# Nanobody variants against a bacterial HTH arsR-type domain-containing protein

Target sequence: MNTMKKSAELFKLLSVDKRIEIIEILKKKDSCVSGIADALGVTQSAVSQHLRVLKSAGLVIDKKDGYYVYYSLNRDALEACRQRLNRICACGCLEGGKTGKSSKCS

Starting nanobody, numbered sequentially along the chain: QVQLVESGGGMVQPGGSLRLSCAASGFTFDFYTMSWVRRAPGKGPEWVSTIFYLLGVANYADSVKGRFTISRDNAKNTLYLQMNSLKPEDTALYYCAASGLGEEYEHWGQGTQVTVSS

Computed backbone of the complex, before any changes:
């Protein structure tokens, strides 16, 4: 059990449109549950459930700021996502295309 | 049954080091985000560090950044906390905790005592 299974779980987690929308909101500014819910036109409960999944995976972090809890993107996690996608998209065929290395499928 | 068993605590002078371990059983360790939480005498729980299950990213409380390192060995179902440059204010009972999808701090250990004194 391995990196590929964790990559699949990452993409499965991100395949939810509301989670992508939450990430896009948080790219603009740190936000609380009510602010995200208002922006998306959904319940605070639904936003909290998505945030719990994103937080568990490490994509968002929360901080108390005065009377409110604010969520922000975890920059190290976003960079790890980018690197994981890059590894999946980097095919040996580009390096093998330099000289003579290939595999045939039957 | 779920178990989390901490070890490696003890008594150490300021500036010293300790390494805590948390042995996990009864759940699929690889899919759990793991945390260390500490409780100083007479105080409530204080989050120390988290290592996330999916990407292996770690986050730290400001009070321990640069001194503590969280790590995990999924093959051994074990969580670690390397504590360097220990201070008297690090004296506490240290718990490991596991967070599954949808529920934070679902499982807790019984804790291991760390005492930093001159």

All structures and binding effects described here are predicted by computation, and none comes from a laboratory measurement.

1. In what direction, if any, would G102D and E104D together move predicted binding? Downward. These CDR3 substitutions add an acidic side chain and shorten another. Neither the starting design nor the variant can be placed reliably on the target, so contacts offer no explanation. The start remains the incumbent, the best design so far and the basis for the next variant.

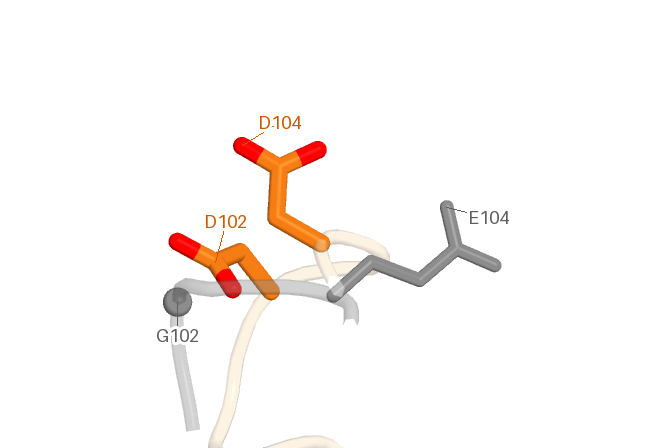
G102D and E104D, with the old binder overlaid on the new pose, old side chains gray, new ones orange and no target residue (blue elsewhere) near enough to draw. The close-ups each come from a single predicted structure, whose polar contacts are dashed; the text goes by what most predictions agree on, which may be fewer bonds.

2. Which direction does modelled binding move with L55F? Downward. An aromatic ring replaces a branched aliphatic side chain in CDR2, but the binding geometry is uncertain with either. The binder keeps Leu55.

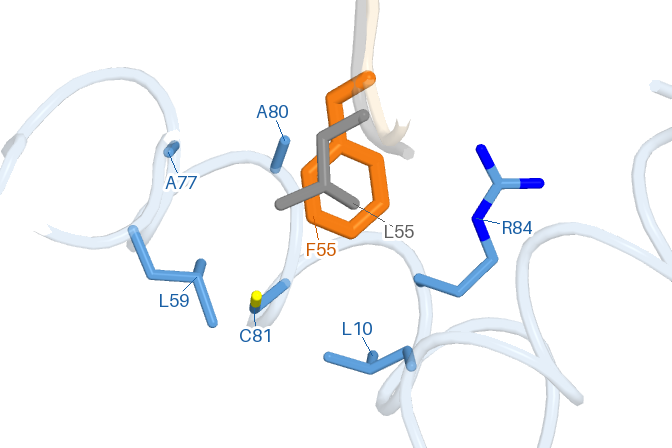
L55F with target Leu10, Leu59, Ala77, Ala80, Cys81 and Arg84.

3. What does L54E do to predicted affinity? It lowers it. Putting a charge in place of this CDR2 leucine may remove useful hydrophobic surface, though neither model is settled enough to show that. Leu54 stays.

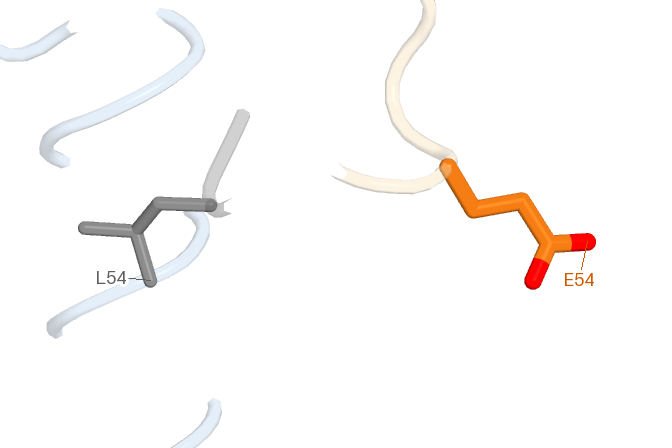
L54E, with the old binder overlaid on the new pose and no target residue within drawing range.

4. If L55G and V57L were made, would binding be expected to suffer? Yes, it would. CDR2 loses one side chain and enlarges another. With no dependable placement before or after, and both changed at once, the cause is unresolved. Neither is kept.

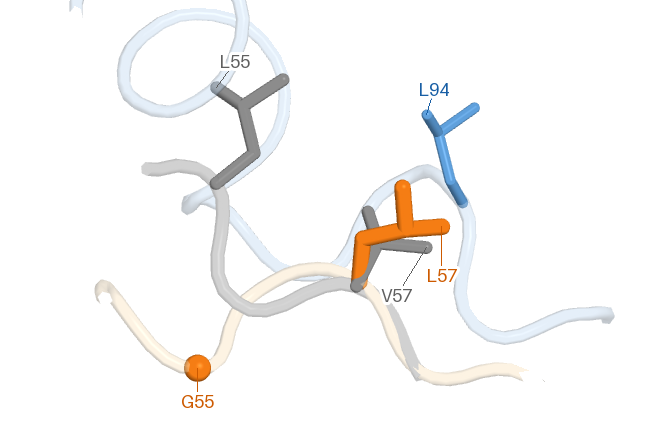
L55G and V57L with target Leu94, the old binder overlaid on the new pose.

5. After L55Y, how well is this nanobody predicted to bind? Less well than before. Tyrosine brings a bulky ring and a polar hydroxyl to CDR2, but where they would meet the target is unclear. The starting design remains the incumbent.

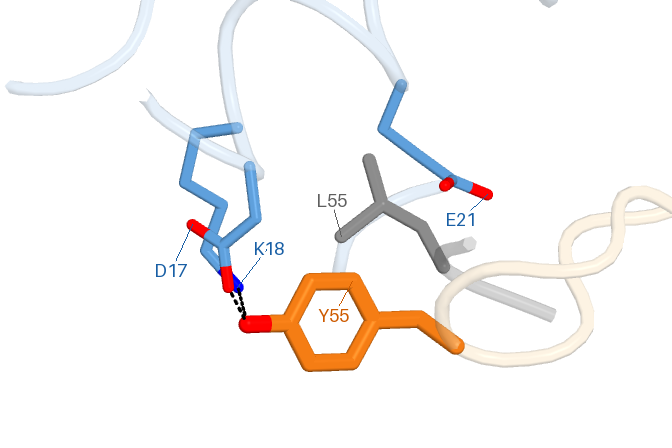
L55Y with target Asp17, Lys18 and Glu21, the old binder overlaid on the new pose.

6. In what direction would T33S with G102A move computed binding? Upward. The nanobody now takes a well-defined position, with Ser33 in CDR1 grazing target Ser56 and Ala102 in CDR3 making no consistent contact. The smaller serine may ease crowding, or alanine may stiffen its loop, but their effects cannot be separated. The variant becomes the incumbent.

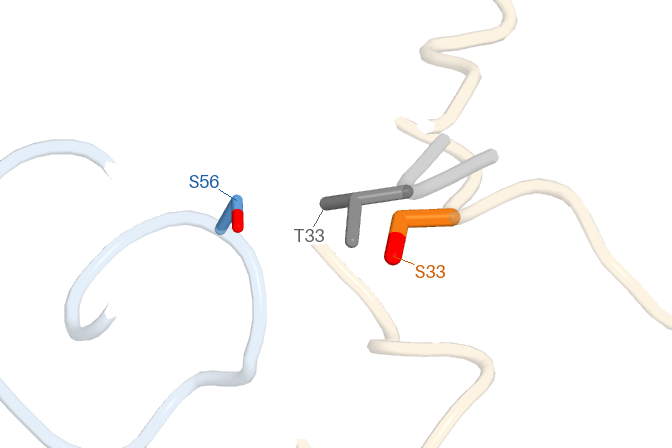
T33S beside target Ser56.

7. Which way does predicted binding move with D30Q? Sharply downward. In the incumbent, Asp30 of CDR1 hydrogen-bonds to target Asn2 and has a backbone hydrogen bond to target Lys6. With the longer, neutral glutamine, the complex loses its defined arrangement, suggesting that a short acidic side chain helps anchor this loop. Asp30 stays.

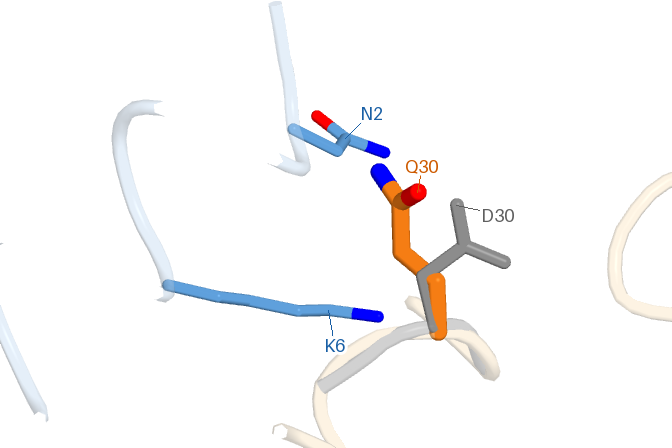
D30Q with target Asn2 and Lys6, the variant overlaid on the earlier pose.

8. What does L101K do to modelled affinity? It raises it. Both leucine and lysine at this CDR3 position only brush target Glu9. A positive charge near that acid may help, as may exposing less hydrophobic surface to water, but no new contact confirms either idea. Lys101 joins the incumbent.

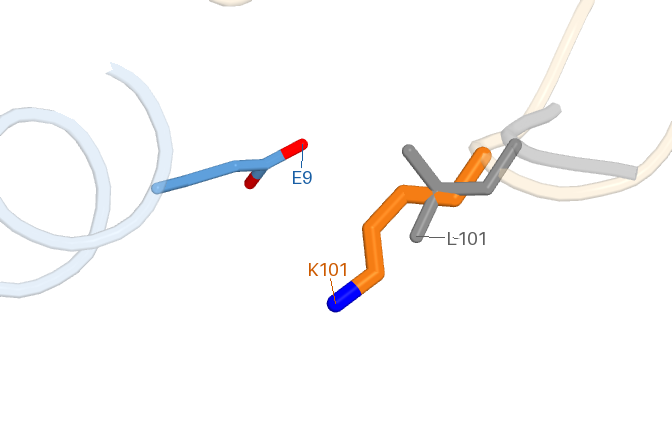
L101K beside target Glu9.

9. If N59Y were made, would predicted binding suffer? Yes, badly. This CDR2 residue rests against target Ile61 as either asparagine or tyrosine, and binder Leu54 even gains contact with target Ala57. The contacts do not explain the loss, although the ring may be too bulky here. Asn59 is retained.

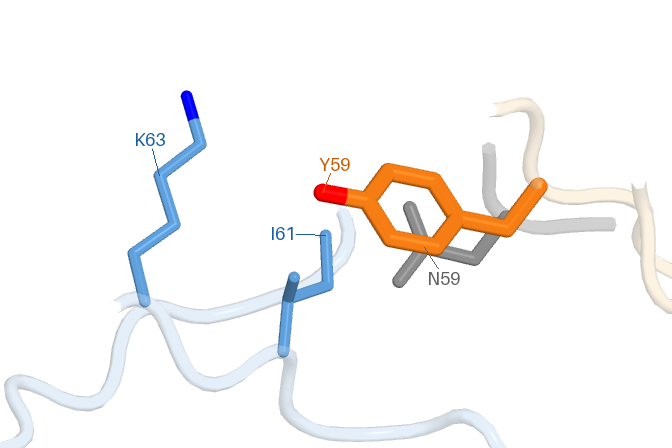
N59Y with target Ile61 and Lys63.

10. After F52N, how well is the binder expected to bind? Far less well. Phe52 in CDR2 lies against target Ser56, Ala57 and Gly58, where a helix runs into a loop. Such small residues leave a surface that a broad ring can cover. Small, polar asparagine probably cannot do the same, and the variant has no reliable placement. Phe52 stays.

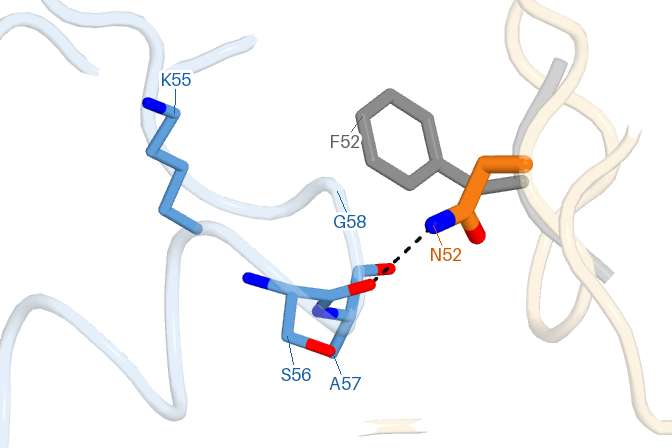
F52N with target Lys55, Ser56, Ala57 and Gly58.

11. In what direction, if any, would L55Q move modelled binding? Steeply downward. The incumbent's Leu55 nestles among target Leu10, Leu59, Ala77, Ala80 and Cys81, whereas the variant finds no convincing position. This hydrophobic patch probably offers an amide little in return for the water it must shed. Leucine is kept.

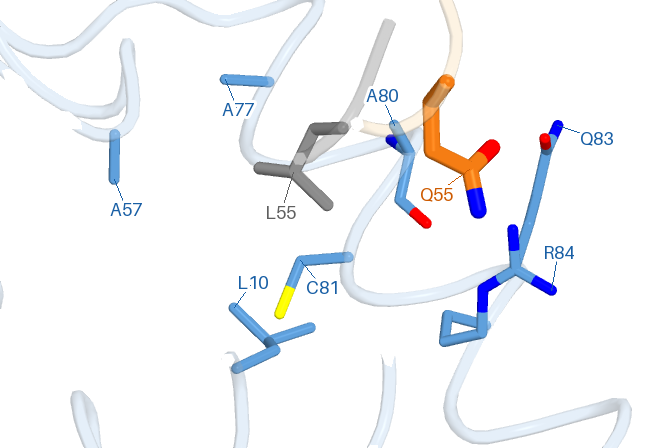
L55Q overlaid on the earlier pose, with target residues including Leu10, Ala77, Ala80 and Cys81.

12. Which direction does computed binding move with F31T? Downward. Phe31 in CDR1 lies along target Asn2, Lys5 and Lys6, while threonine makes no lasting contact. Elsewhere, binder Asn59 gains a hydrogen bond to target Asn74, and binder Lys101 and Glu104 form salt bridges with target Glu9 and Lys55, respectively. However, binder Asp30 loses its hydrogen bond to target Asn2, Phe52 its packing against target Ser56, and Leu55 its packing against target Leu59. The new polar contacts apparently fail to repay these losses, and Phe31 stays.

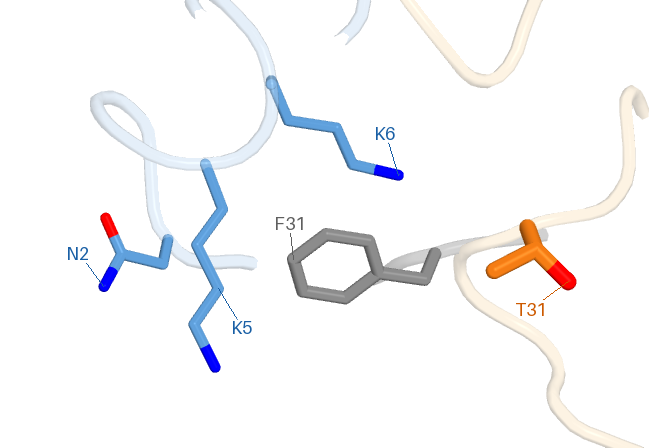
F31T with target Asn2, Lys5 and Lys6.

13. What does L55F do to predicted affinity in the current incumbent? It lowers it greatly. The ring still meets target Leu10, Ala80 and Cys81, but trades Leu59 and Ala77 for Lys6 and Arg84. Binder Ser33 gains a hydrogen bond to the backbone of target Ser56, and binder Tyr53 gains packing against target Ser56 and Ala57. Meanwhile, binder Asp30 loses its hydrogen bond to target Asn2, and Phe31 leaves target Asn2 and Lys5. The ring may fit the patch poorly and shift the whole nanobody. The incumbent stands.

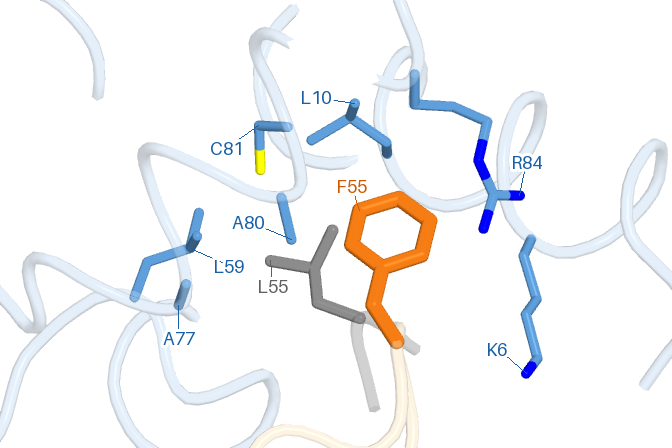
L55F with target Lys6, Leu10, Leu59, Ala77, Ala80, Cys81 and Arg84.

14. If D30N were made, would modelled binding suffer? Yes, it would. In this incumbent, Asp30 also forms a salt bridge with target Lys6. Asparagine preserves the backbone hydrogen bond to Lys6 but loses both that bridge and the hydrogen bond to target Asn2. Since the side chains are similar in size, charge is the likely difference. Asp30 is kept.

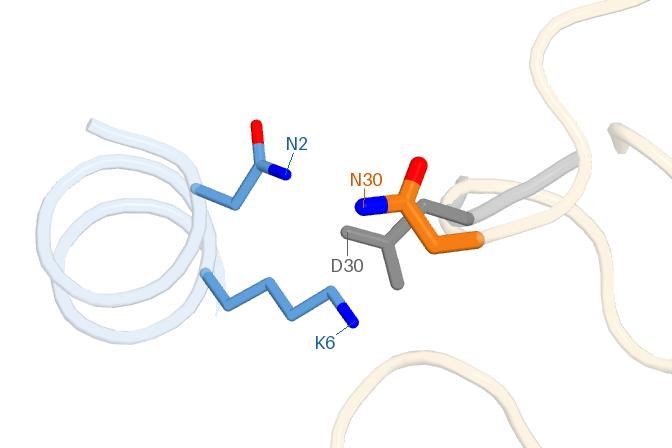
D30N with target Asn2 and Lys6.

15. After D30E and S33Q, how well is the nanobody predicted to bind? Much less well. Glu30 keeps the salt bridge and leans against target Lys6, but the hydrogen bonds to Asn2 and Lys6 disappear. Gln33 hydrogen-bonds to the backbone of target Ser56, a residue that serine only grazes. Longer side chains may displace CDR1, though neither substitution can be blamed alone. Both are dropped.

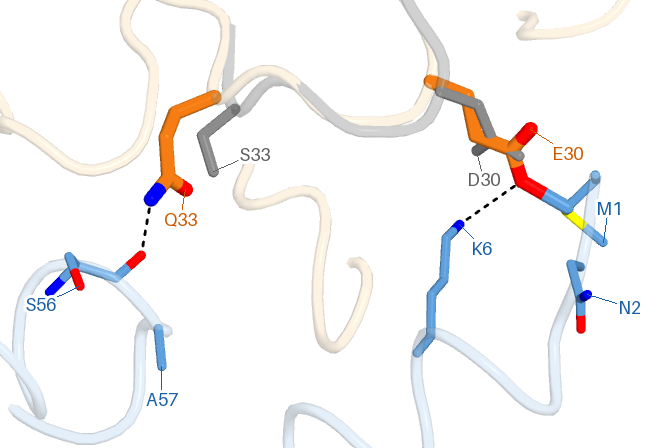
D30E and S33Q with target Met1, Asn2, Lys6, Ser56 and Ala57.

16. In what direction would G100K move computed binding? Upward. Gly100 in CDR3 has no persistent target contact, and lysine only skims target Ser56. Yet binder Leu54 now packs against target Ala57, while binder Ala102 meets target Lys55 and gains a backbone hydrogen bond to Ser56. The benefit may therefore be indirect, with the loop settling once a flexible glycine is replaced. Lys100 is carried forward.

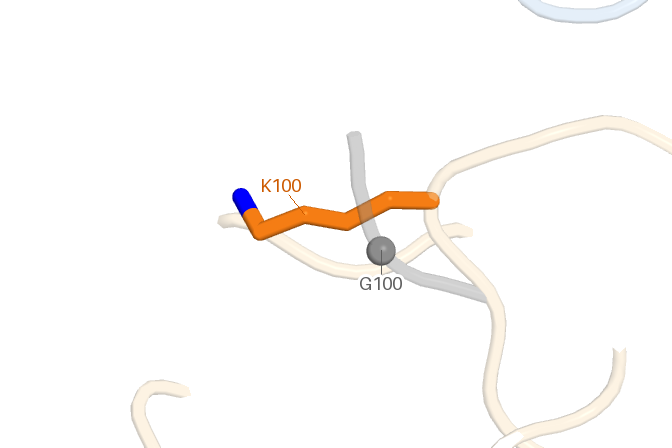
G100K, with no target residue near enough to draw.

17. Which way does predicted binding move with V57Y and E103D? Far downward. In CDR2, Val57 contacts target Asp76 and Ala77, and tyrosine exchanges Ala77 for Ala80. In CDR3, Asp103 keeps Glu103's salt bridge with target Lys55 and avoids its close approach to the like-charged target Asp62. That looks harmless, so the tyrosine's bulk is a plausible cause, but the pair leaves this unproven. Neither is kept.

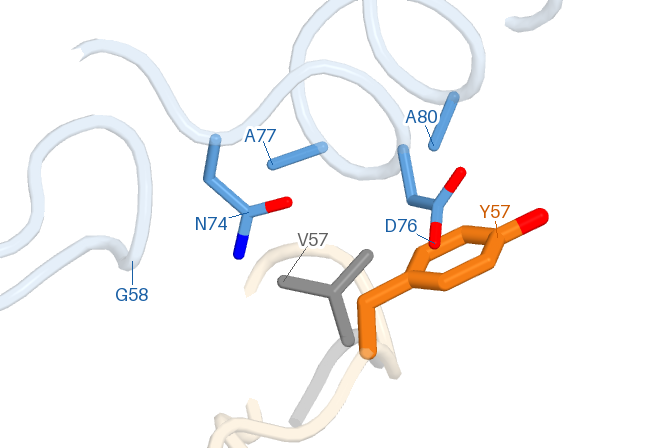
V57Y with target Gly58, Asn74, Asp76, Ala77 and Ala80.

The best design overall is variant 16, which carries T33S, G100K, L101K and G102A and is predicted to bind far better than the start.

Its sequence: QVQLVESGGGMVQPGGSLRLSCAASGFTFDFYSMSWVRRAPGKGPEWVSTIFYLLGVANYADSVKGRFTISRDNAKNTLYLQMNSLKPEDTALYYCAASKKAEEYEHWGQGTQVTVSS

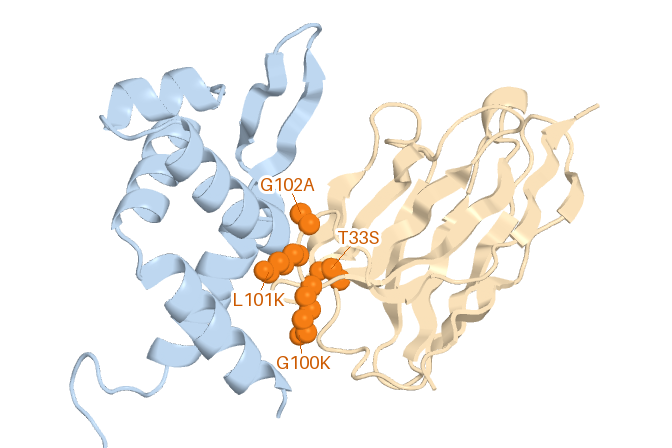
The final complex, with the target pale blue, the binder pale orange and side chains that differ from the start as orange spheres.

For this target, the predictions favor an interface centred on a hydrophobic CDR2. Binder Phe52 supplies a ring over target Ser56 to Gly58, and binder Leu55 fills the patch around target Leu10, Leu59 and Ala77. Binder Leu54 lies against target Lys6, Glu9, Leu10 and Ala57, with a backbone hydrogen bond to Arg84, while binder Tyr53 hydrogen-bonds to target Glu9. The binder's compact Val57 and Asn59 complete the packing.

Around that centre, the models favor a short acid at binder position 30 and an aromatic ring at 31, both facing the target's first helix. Binder Glu103 forms a salt bridge with target Lys55, and framework Asp62 forms another with target Lys63. Lysines at binder positions 100 and 101 are preferred despite little direct contact, as is Ser33 paired with Ala102.

The predictions argue against neutralizing binder Asp30, replacing Phe31 or Phe52 with small polar residues, making Leu54 acidic, or putting an amide or a ring in place of Leu55. Tyrosine is also disfavored at binder position 59, and at 57 at least alongside E103D. New contacts alone are no reason to keep a substitution, especially when they come at the cost of those made by binder Asp30, Phe31 and Leu55.